# Swapping side chains on a minibinder for a DUF1572 protein

The target is a DUF1572 domain-containing protein from Spirochaetia.

Target sequence: MNESFLQATLASLAQGRLLCEKALSQIDNDTDFFYTPGPRSQSIAATVKHVGGNLISRWTDFLTSDGEKDNRDRDNEFVILPGEDRASIMHLWARGWSCFQDTLKNLSDEDIQRTVYIRSEPHSVPLAIQRSVSHTSYHVGQIVYLCRFVKKGDWQWLTIPPGGTAEFNAKKMGDKKTEPDK

Starting binder sequence: SDDEDAFDEAMEQMDELYEAVEDFFDEVQEDEKNGGRGAREEALERLAEANRNVFFDFMALAEEYDFDPN

In silico complex, binder last:
């Protein structure tokens, strides 16, 4: 059961990361990568940077330190700092995903039974995992839409597995807005 | 413009979905604090399945469409 849970989770994460990176690969100039569409939205760059920083904070020393690291500069995750460029931001993204995915690959059955802390709040290991899954899914959706928005009519629709269309058609969502960084 | 309105609406819908997901996880965390760990294996599988479905919901919002098989 714990192997099935982790393998299913890793498969879902790999799919989400791949789809997001396919979307990002369509952004062929840095102007679009850094473009901010409106006052209540973040750029592709800022969102990618935030995901990387969040994952590094949650998953570095996952079993032995709080998921909100003292050295995390969360306020600057949505700000492009001097010296940051597309390459450095994409490296942060890759580091964050590797940290998360490698941690999951190495969790033991005993580890799954443990409690970890995020901002001093207790989480079972499975709950902490699934919060990061939903957080990355949310931002993957945002990044894919941002990429589509800046590409306009040049957008190449993402490939999905055969049979996935019916699952999307079955679902509609609520309308209320929330802060993205809870 | 119409494009900007559609963008704002899609982003708002994503924010609202994430808020609902976070509310659900807050409930699960509270249950865990109160000793609600007795059927963890089944609960873990259902939590992962729900989260997988949530991913597809975010993707549907992102592309406003029926995904076609490749």
């Amino acid at each position: 059961m714990n192997e099935s849970f982790l393998q299913a989770t890793l498969a879902s994460l790999a799919q989400g990361r791949l789809l997001c990176e396919k979307a990002l690969s369509q952004i062929d100039n840095d102007t679009d990568f850094f473009y901010t569409p409106g006052p209540r939205s973040q750029s592709i760059a800022a969102t990618v940077k935030h995901v990387g920083g969040n994952l590094i904070s949650r998953w570095t020393d996952f079993l032995t330190s709080d998921g909100e690291k003292d050295n995390r500069d969360r306020d600057n995750e949505f700000v492009i700092l001097p010296g940051e460029d597309r390459a450095s931001i994409m490296h942060l993204w890759a580091r964050g995903w590797s940290c998360f995915q490698d941690t999951l690959k190495n969790l033991s059955d005993e580890d799954i039974q443990r409690t970890v802390y995020i901002r001093s709040e207790p989480h079972s290991v499975p709950l902490a995992i699934q919060r990061s899954v939903s957080h990355t899914s949310y931002h993957v959706g945002q990044i894919v839409y941002l990429c589509r928005f800046v590409k306009k009519g040049d957008w190449q629709w993402l490939t999905i597995p055969p049979g996935g269309t019916a699952e999307f058609n079955a679902k509609k969502m609520g309308d209320k807005k929330t802060e993205p960084d809870k | 413009s119409d494009d900007e309105d559609a963008f704002d609406e899609a982003m708002e819908q994503m924010d609202e979905l994430y808020e609902a997901v976070e509310d659900f996880f807050d409930e699960v965390q509270e249950d865990e604090k109160n000793g609600g760990r007795g059927a963890r294996e089944e609960a873990l599988e259902r939590l992962a399945e729900a989260n997988r479905n949530v991913f597809f919901d975010f993707m549907a919002l992102a592309e406003e469409y029926d995904f076609d098989p490749n």

Every structure and every effect on binding described here was computed by a model, not measured.

## 1. E19G

E19, in the binder's first helix, had no steady contact with the target. Swapping it for glycine was predicted to be neutral. G19 made no steady contact either, so the glutamate was probably dispensable. The starting design was kept.

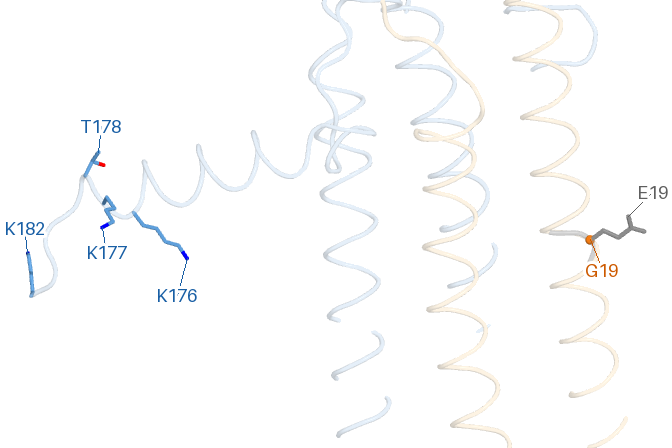
E19G near target K176, K177, T178 and K182, with the old side chain in gray, the new one in orange and target residues in blue. Throughout, dashed lines are the polar contacts of just the one model drawn; the text counts only contacts that most of the models share.

## 2. F58A

The binder's F58, in the second helix, rested against target S137 and Y138. With alanine there, the design was predicted to bind far worse and was dropped. A58 only grazed target S137 and G141, and the binder shifted. A methyl group probably could not fill the space the ring had occupied.

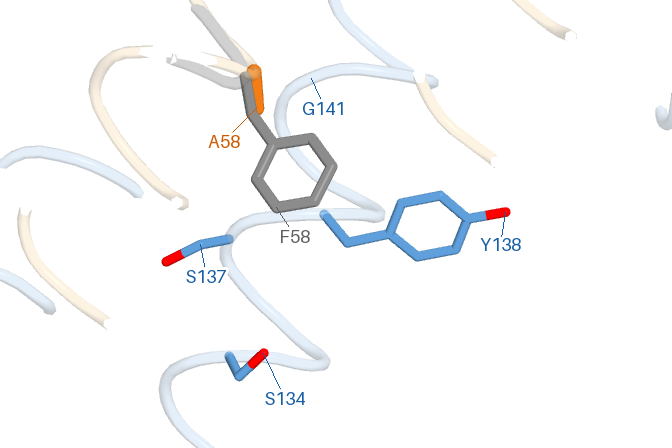
F58A with target S134, S137, Y138 and G141.

## 3. E41W and N51L

Both swaps lay in the binder's second helix. E41 had no steady partner, while N51 hydrogen-bonded to target Q130 and touched V133 and S134. The pair was predicted to weaken binding and was discarded.

The binder moved, placing W41 against target P126, while L51 scarcely reached S134. Leucine's side chain cannot form asparagine's hydrogen bonds, a plausible cost, but neither swap was tested alone.

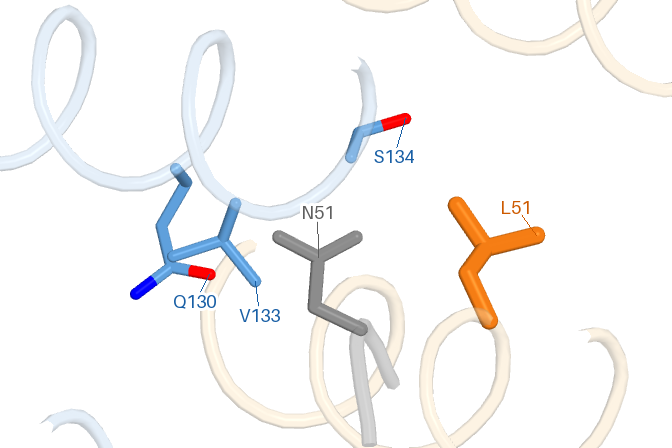
N51L with target Q130, V133 and S134.

## 4. F7M and Y18V

In the binder's first helix, F7 nestled among target P37, S41, Y145, L146 and F149, and Y18 lay against H135 and Y138. The model made this variant far less likely to bind, and it was set aside.

M7 kept all its partners but S41, while V18 reached only Y138. Removing two aromatic rings probably thinned the packing, though their shares of the loss could not be separated.

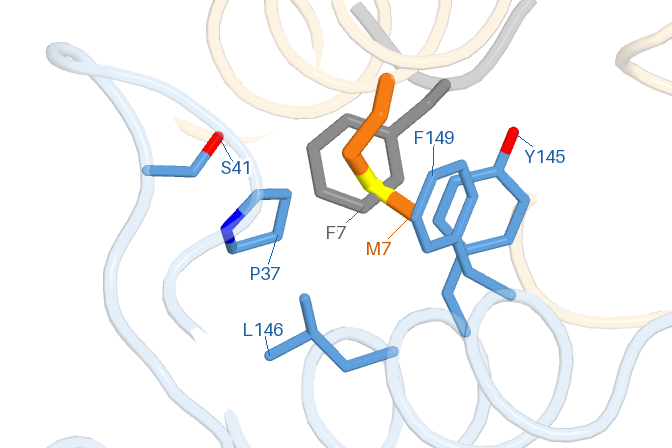
F7M with target P37, S41, Y145, L146 and F149.

## 5. Q29I and L61E

The binder's Q29, in the first helix, hydrogen-bonded to the backbone of target P122 and touched L127. Its L61, in the second, just brushed target Y145. Together the swaps were predicted to be strongly deleterious, so neither was kept.

I29 still touched L127 but lost the hydrogen bond, and E61 found no steady partner. A branched residue fitting poorly at 29 or a new charge at 61 could have been responsible.

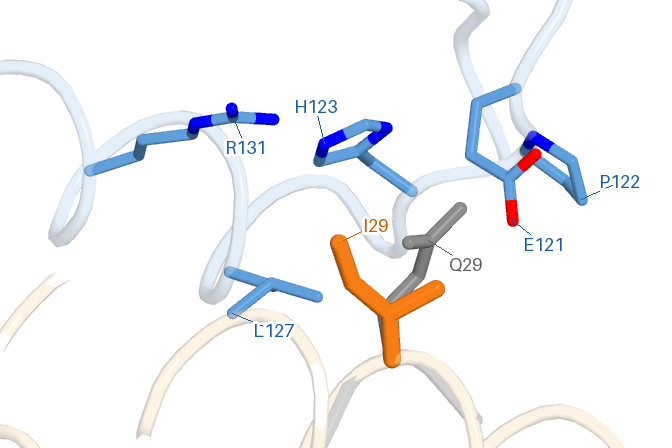
Q29I with target E121, P122, H123, L127 and R131.

## 6. F25Q

F25, in the binder's first helix, lay across target L127, Q130, R131 and S134. Glutamine here was predicted to strengthen binding, and this became the best design so far.

Q25 leaned on R131 and hydrogen-bonded to S134. As the binder shifted, its R37 gained a hydrogen bond to target Q113, and its E22 lost a salt bridge to R131. This largely polar patch probably suited an amide better than a nonpolar ring.

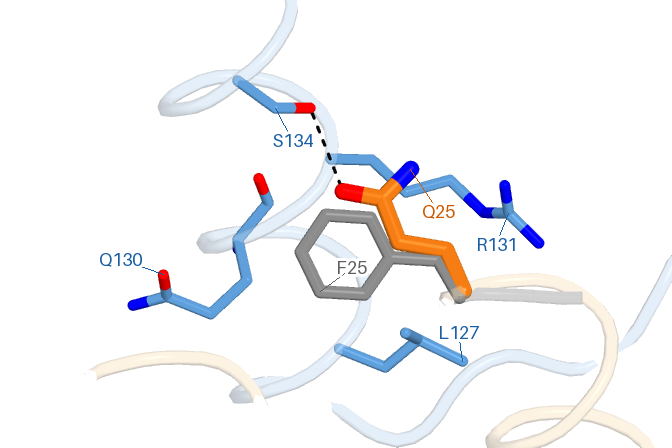
F25Q with target L127, Q130, R131 and S134.

## 7. F55Q and F67Y

The binder's F55, in the second helix, touched target G16, L19 and S137, while F67, in its tail, had no steady contact. The variant was predicted to bind better and became the best design so far, carrying F25Q, F55Q and F67Y forward.

Q55 hydrogen-bonded to the backbone of G16, which a glycine leaves accessible, and Y67 stayed free of steady contacts. The binder shifted again, and its Q25 gained hydrogen bonds to target Q130 and R131 and a contact with L127. These polar pairings may explain the gain, but neither swap was isolated.

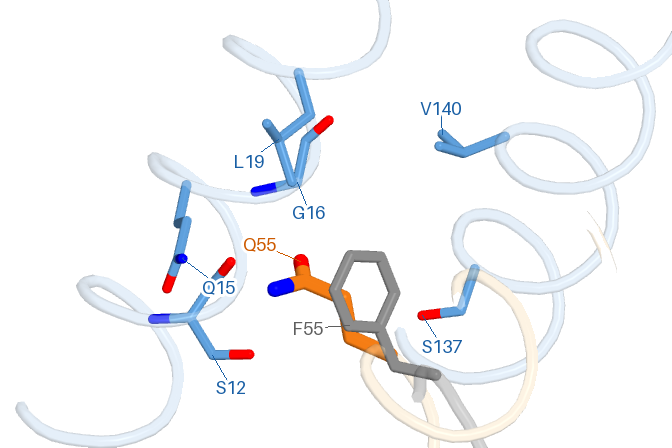
F55Q with target S12, Q15, G16, L19, S137 and V140.

## 8. A48V

A48, in the binder's second helix, sat against target F5. Valine was predicted to weaken binding sharply and was rejected.

V48 made only glancing contact with target F5 and A8. The binder moved, and its Q25 lost the contacts gained in step 7. The branched side chain probably crowded a tight spot, disturbing the fit of the other helix too.

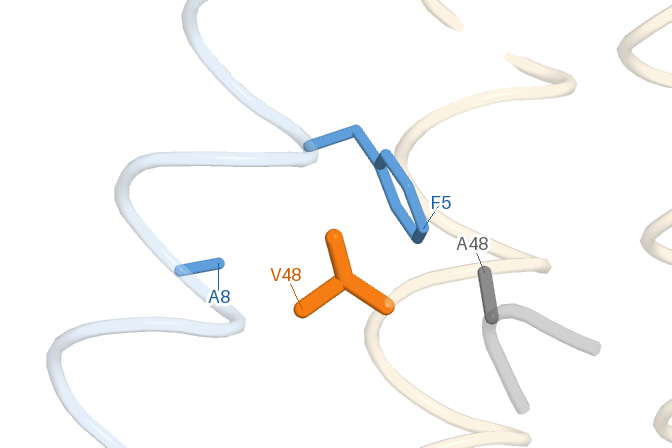
A48V with target F5 and A8.

## 9. D68A

D68, in the binder's tail, had no steady target partner. The alanine variant was less likely to bind, by the model, and was not retained.

A68 brushed target K182. Farther away, binder A50 lost contact with target Q130, and binder V54 with target S137. The contacts did not reveal how a tail swap caused this.

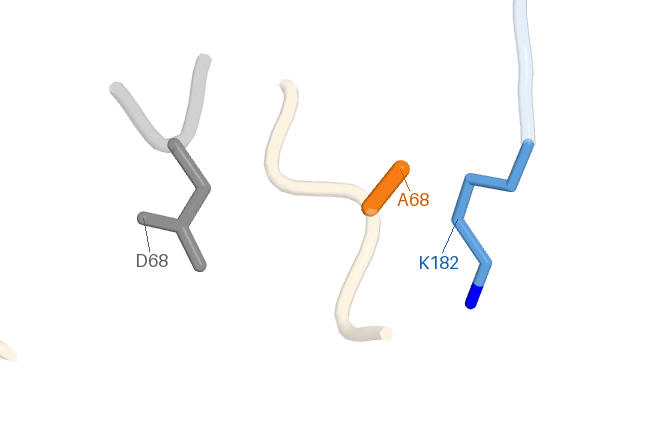
D68A beside target K182, with the old binder laid onto the new pose.

## 10. A48V and D68A

This step combined the previous two swaps, replacing the binder alanine against target F5 and the unpaired tail aspartate. The combination was predicted to be highly deleterious and was dropped. The model could not place the binder reliably, so no new contacts could be read. Evidently neither swap offset the other.

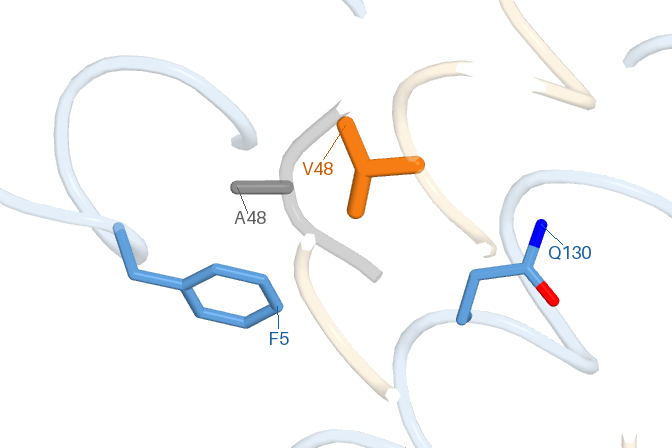
A48V with target F5 and Q130, laid onto the earlier design's pose.

## 11. F7L

The binder's F7 still lay among target P37, S41, Y145, L146 and F149. Leucine was predicted to bind about as well, and the best design so far was unchanged.

L7 kept P37, Y145 and F149, while binder M11 picked up L146. An aromatic ring therefore seemed optional here, which cast suspicion on Y18V in step 4 without settling the matter.

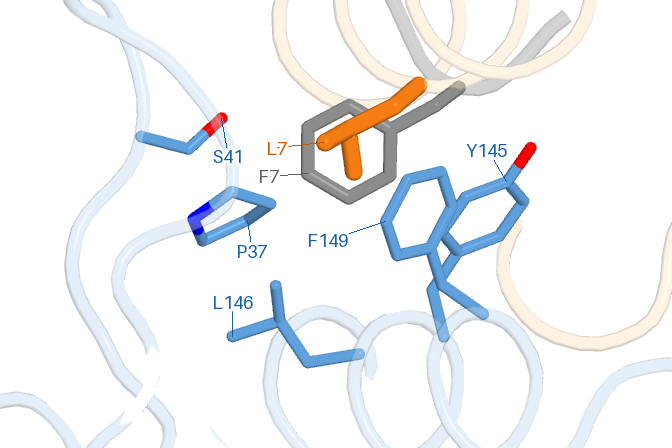
F7L with target P37, S41, Y145, L146 and F149.

## 12. Q29L

The binder's Q29 now hydrogen-bonded to target R131 as well as the P122 backbone, and touched L127. The swap was predicted to be neutral and was not adopted.

L29 lay against target H123 and L127, perhaps making up for the hydrogen bonds with nonpolar contact. Losing the P122 bond thus looked an unlikely sole explanation for step 5.

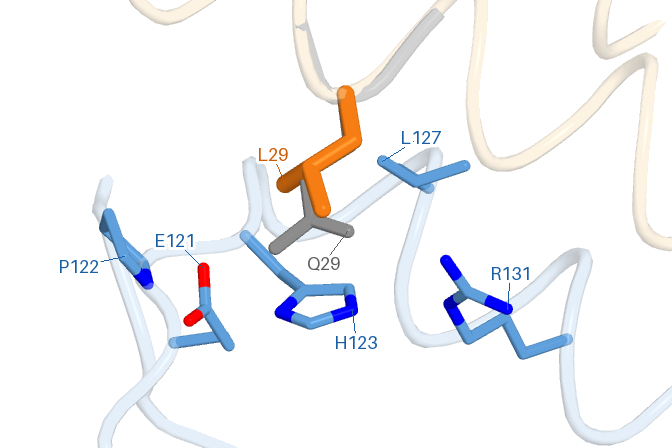
Q29L with target E121, P122, H123, L127 and R131.

## 13. R37V

R37, in the loop between the binder's helices, no longer had a steady target partner. Valine left predicted binding essentially unchanged, and arginine stayed. V37 had no steady contact either, suggesting that the hydrogen bond seen in step 6 was not needed in this design.

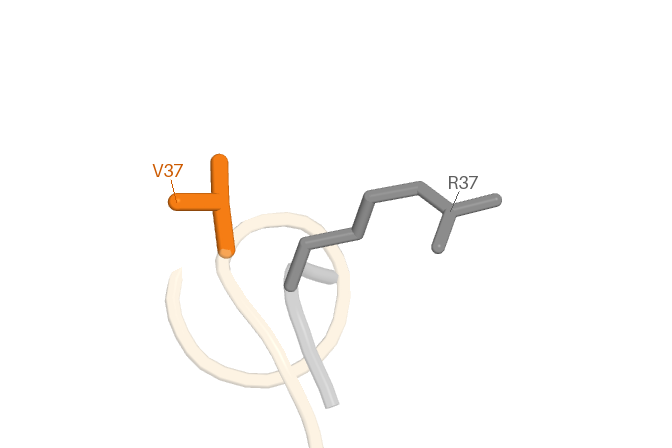
R37V, with no target residue close enough to be drawn.

## 14. D3L

D3, at the start of the binder's first helix, only skimmed target F149. With leucine, the design was predicted to bind much worse and was discarded.

No dependable binding arrangement emerged, and so light a contact did not explain the loss. Aspartate often stabilizes the start of a helix, which may have mattered.

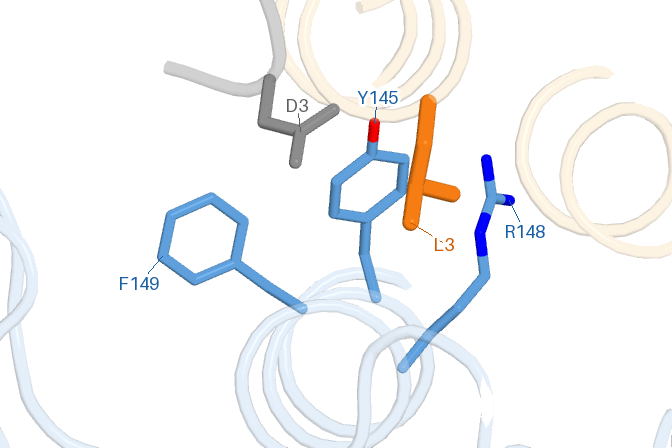
D3L with target Y145, R148 and F149, laid onto the earlier design's pose.

## 15. E9A and A48V

The binder's E9, in the first helix, had no steady contact, while A48 sat against target F5. This pair was predicted to weaken binding greatly and was not kept.

The binder's placement was uncertain. Because A48V alone had caused a large predicted loss, it was the likelier cause, and the effect of E9A remained unknown.

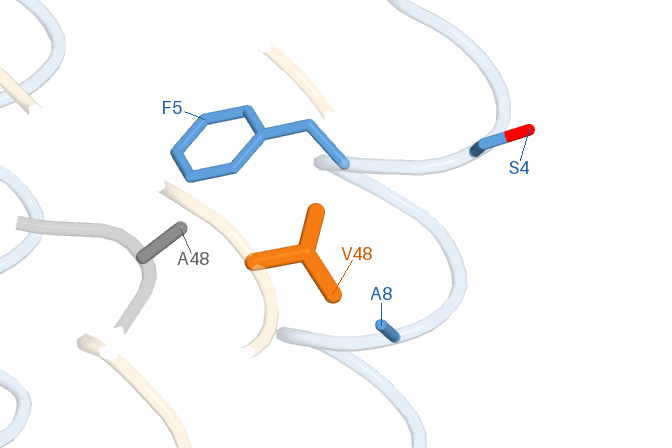
A48V with target S4, F5 and A8.

## 16. N51D and F58E

The binder's N51 now hydrogen-bonded to target T9 and touched V133, while F58 rested on S137 and Y138. By the model, the doubly acidic variant was far less likely to bind, and it was rejected.

Its position on the target was unresolved. Burying two negative charges would probably be costly, and losing the ring at 58 had already been harmful in step 2. N51D could not be judged separately.

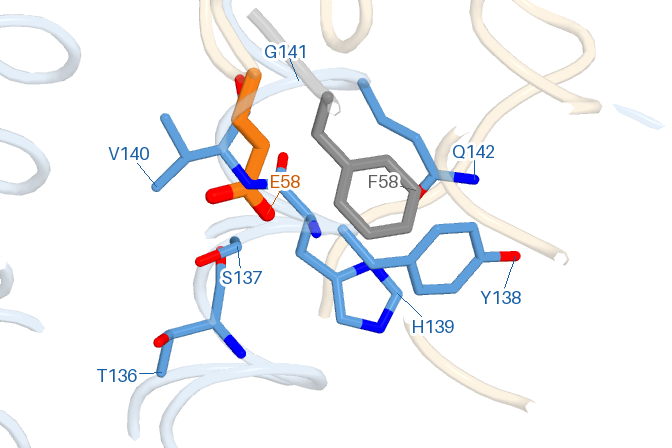
F58E with target S137, Y138, G141 and their neighbors, laid onto the earlier design's pose.

## 17. F58K

Here lysine alone replaced the binder's F58 against target S137 and Y138. The swap was predicted to be severely deleterious and was dropped.

The model found no convincing placement. Small, acidic and basic replacements had all fared poorly, the acidic one in a pair, suggesting that this site needed nonpolar bulk.

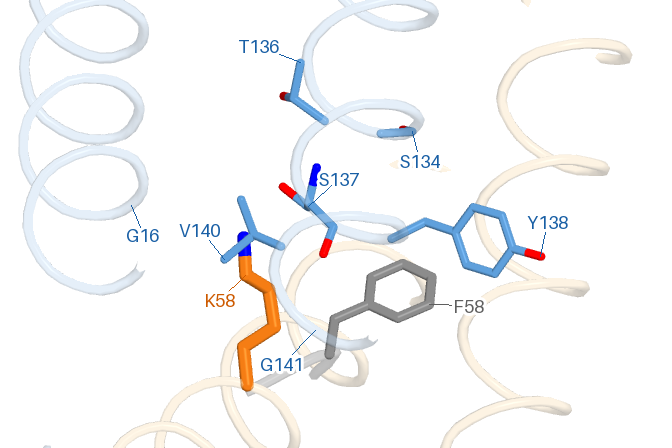
F58K with target S134, S137, Y138, V140 and G141, laid onto the earlier design's pose.

## What this target wants from a binder

The best design overall came from step 7 and carried F25Q, F55Q and F67Y. It was predicted to bind far better than the start, with a confidently modelled interface.

Final binder sequence: SDDEDAFDEAMEQMDELYEAVEDFQDEVQEDEKNGGRGAREEALERLAEANRNVQFDFMALAEEYDYDPN

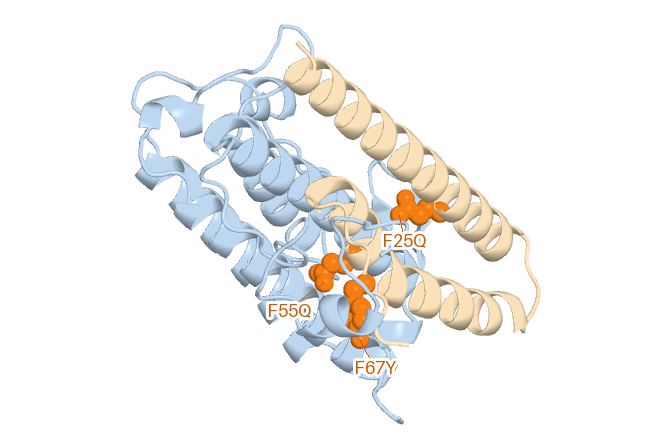
The final complex, with the target in pale blue, the binder in pale orange and side chains that differ from the start as orange spheres.

The predictions favor two binder helices lying along the target helix that runs from L127 to F149. Binder position 58 called for a large nonpolar side chain against target S137 and Y138, and position 48 for a small one against target F5. Position 7 accepted phenylalanine or leucine near target Y145 and F149. Binder Y18 and N51 seem worth keeping, though they were changed only in pairs.

Polar target surface favored amides. Glutamine at binder position 25 paired with target Q130, R131 and S134. Glutamine at 55 reached the target's G16 backbone, though its support came from a double swap. Position 29 tolerated glutamine or leucine.

Other modelled contacts went untested, including binder M14 against target Y138 and Y145, the salt bridges from binder D26 and K33 to target R131 and E121, and binder E63's hydrogen bonds to target W155 and T159.

The predictions argue against shrinking or charging binder position 58 and against valine at 48. They also counsel caution where contacts are sparse: binder positions 19 and 37 tolerated their swaps, but replacing the aspartates at 3 and 68 weakened predicted binding.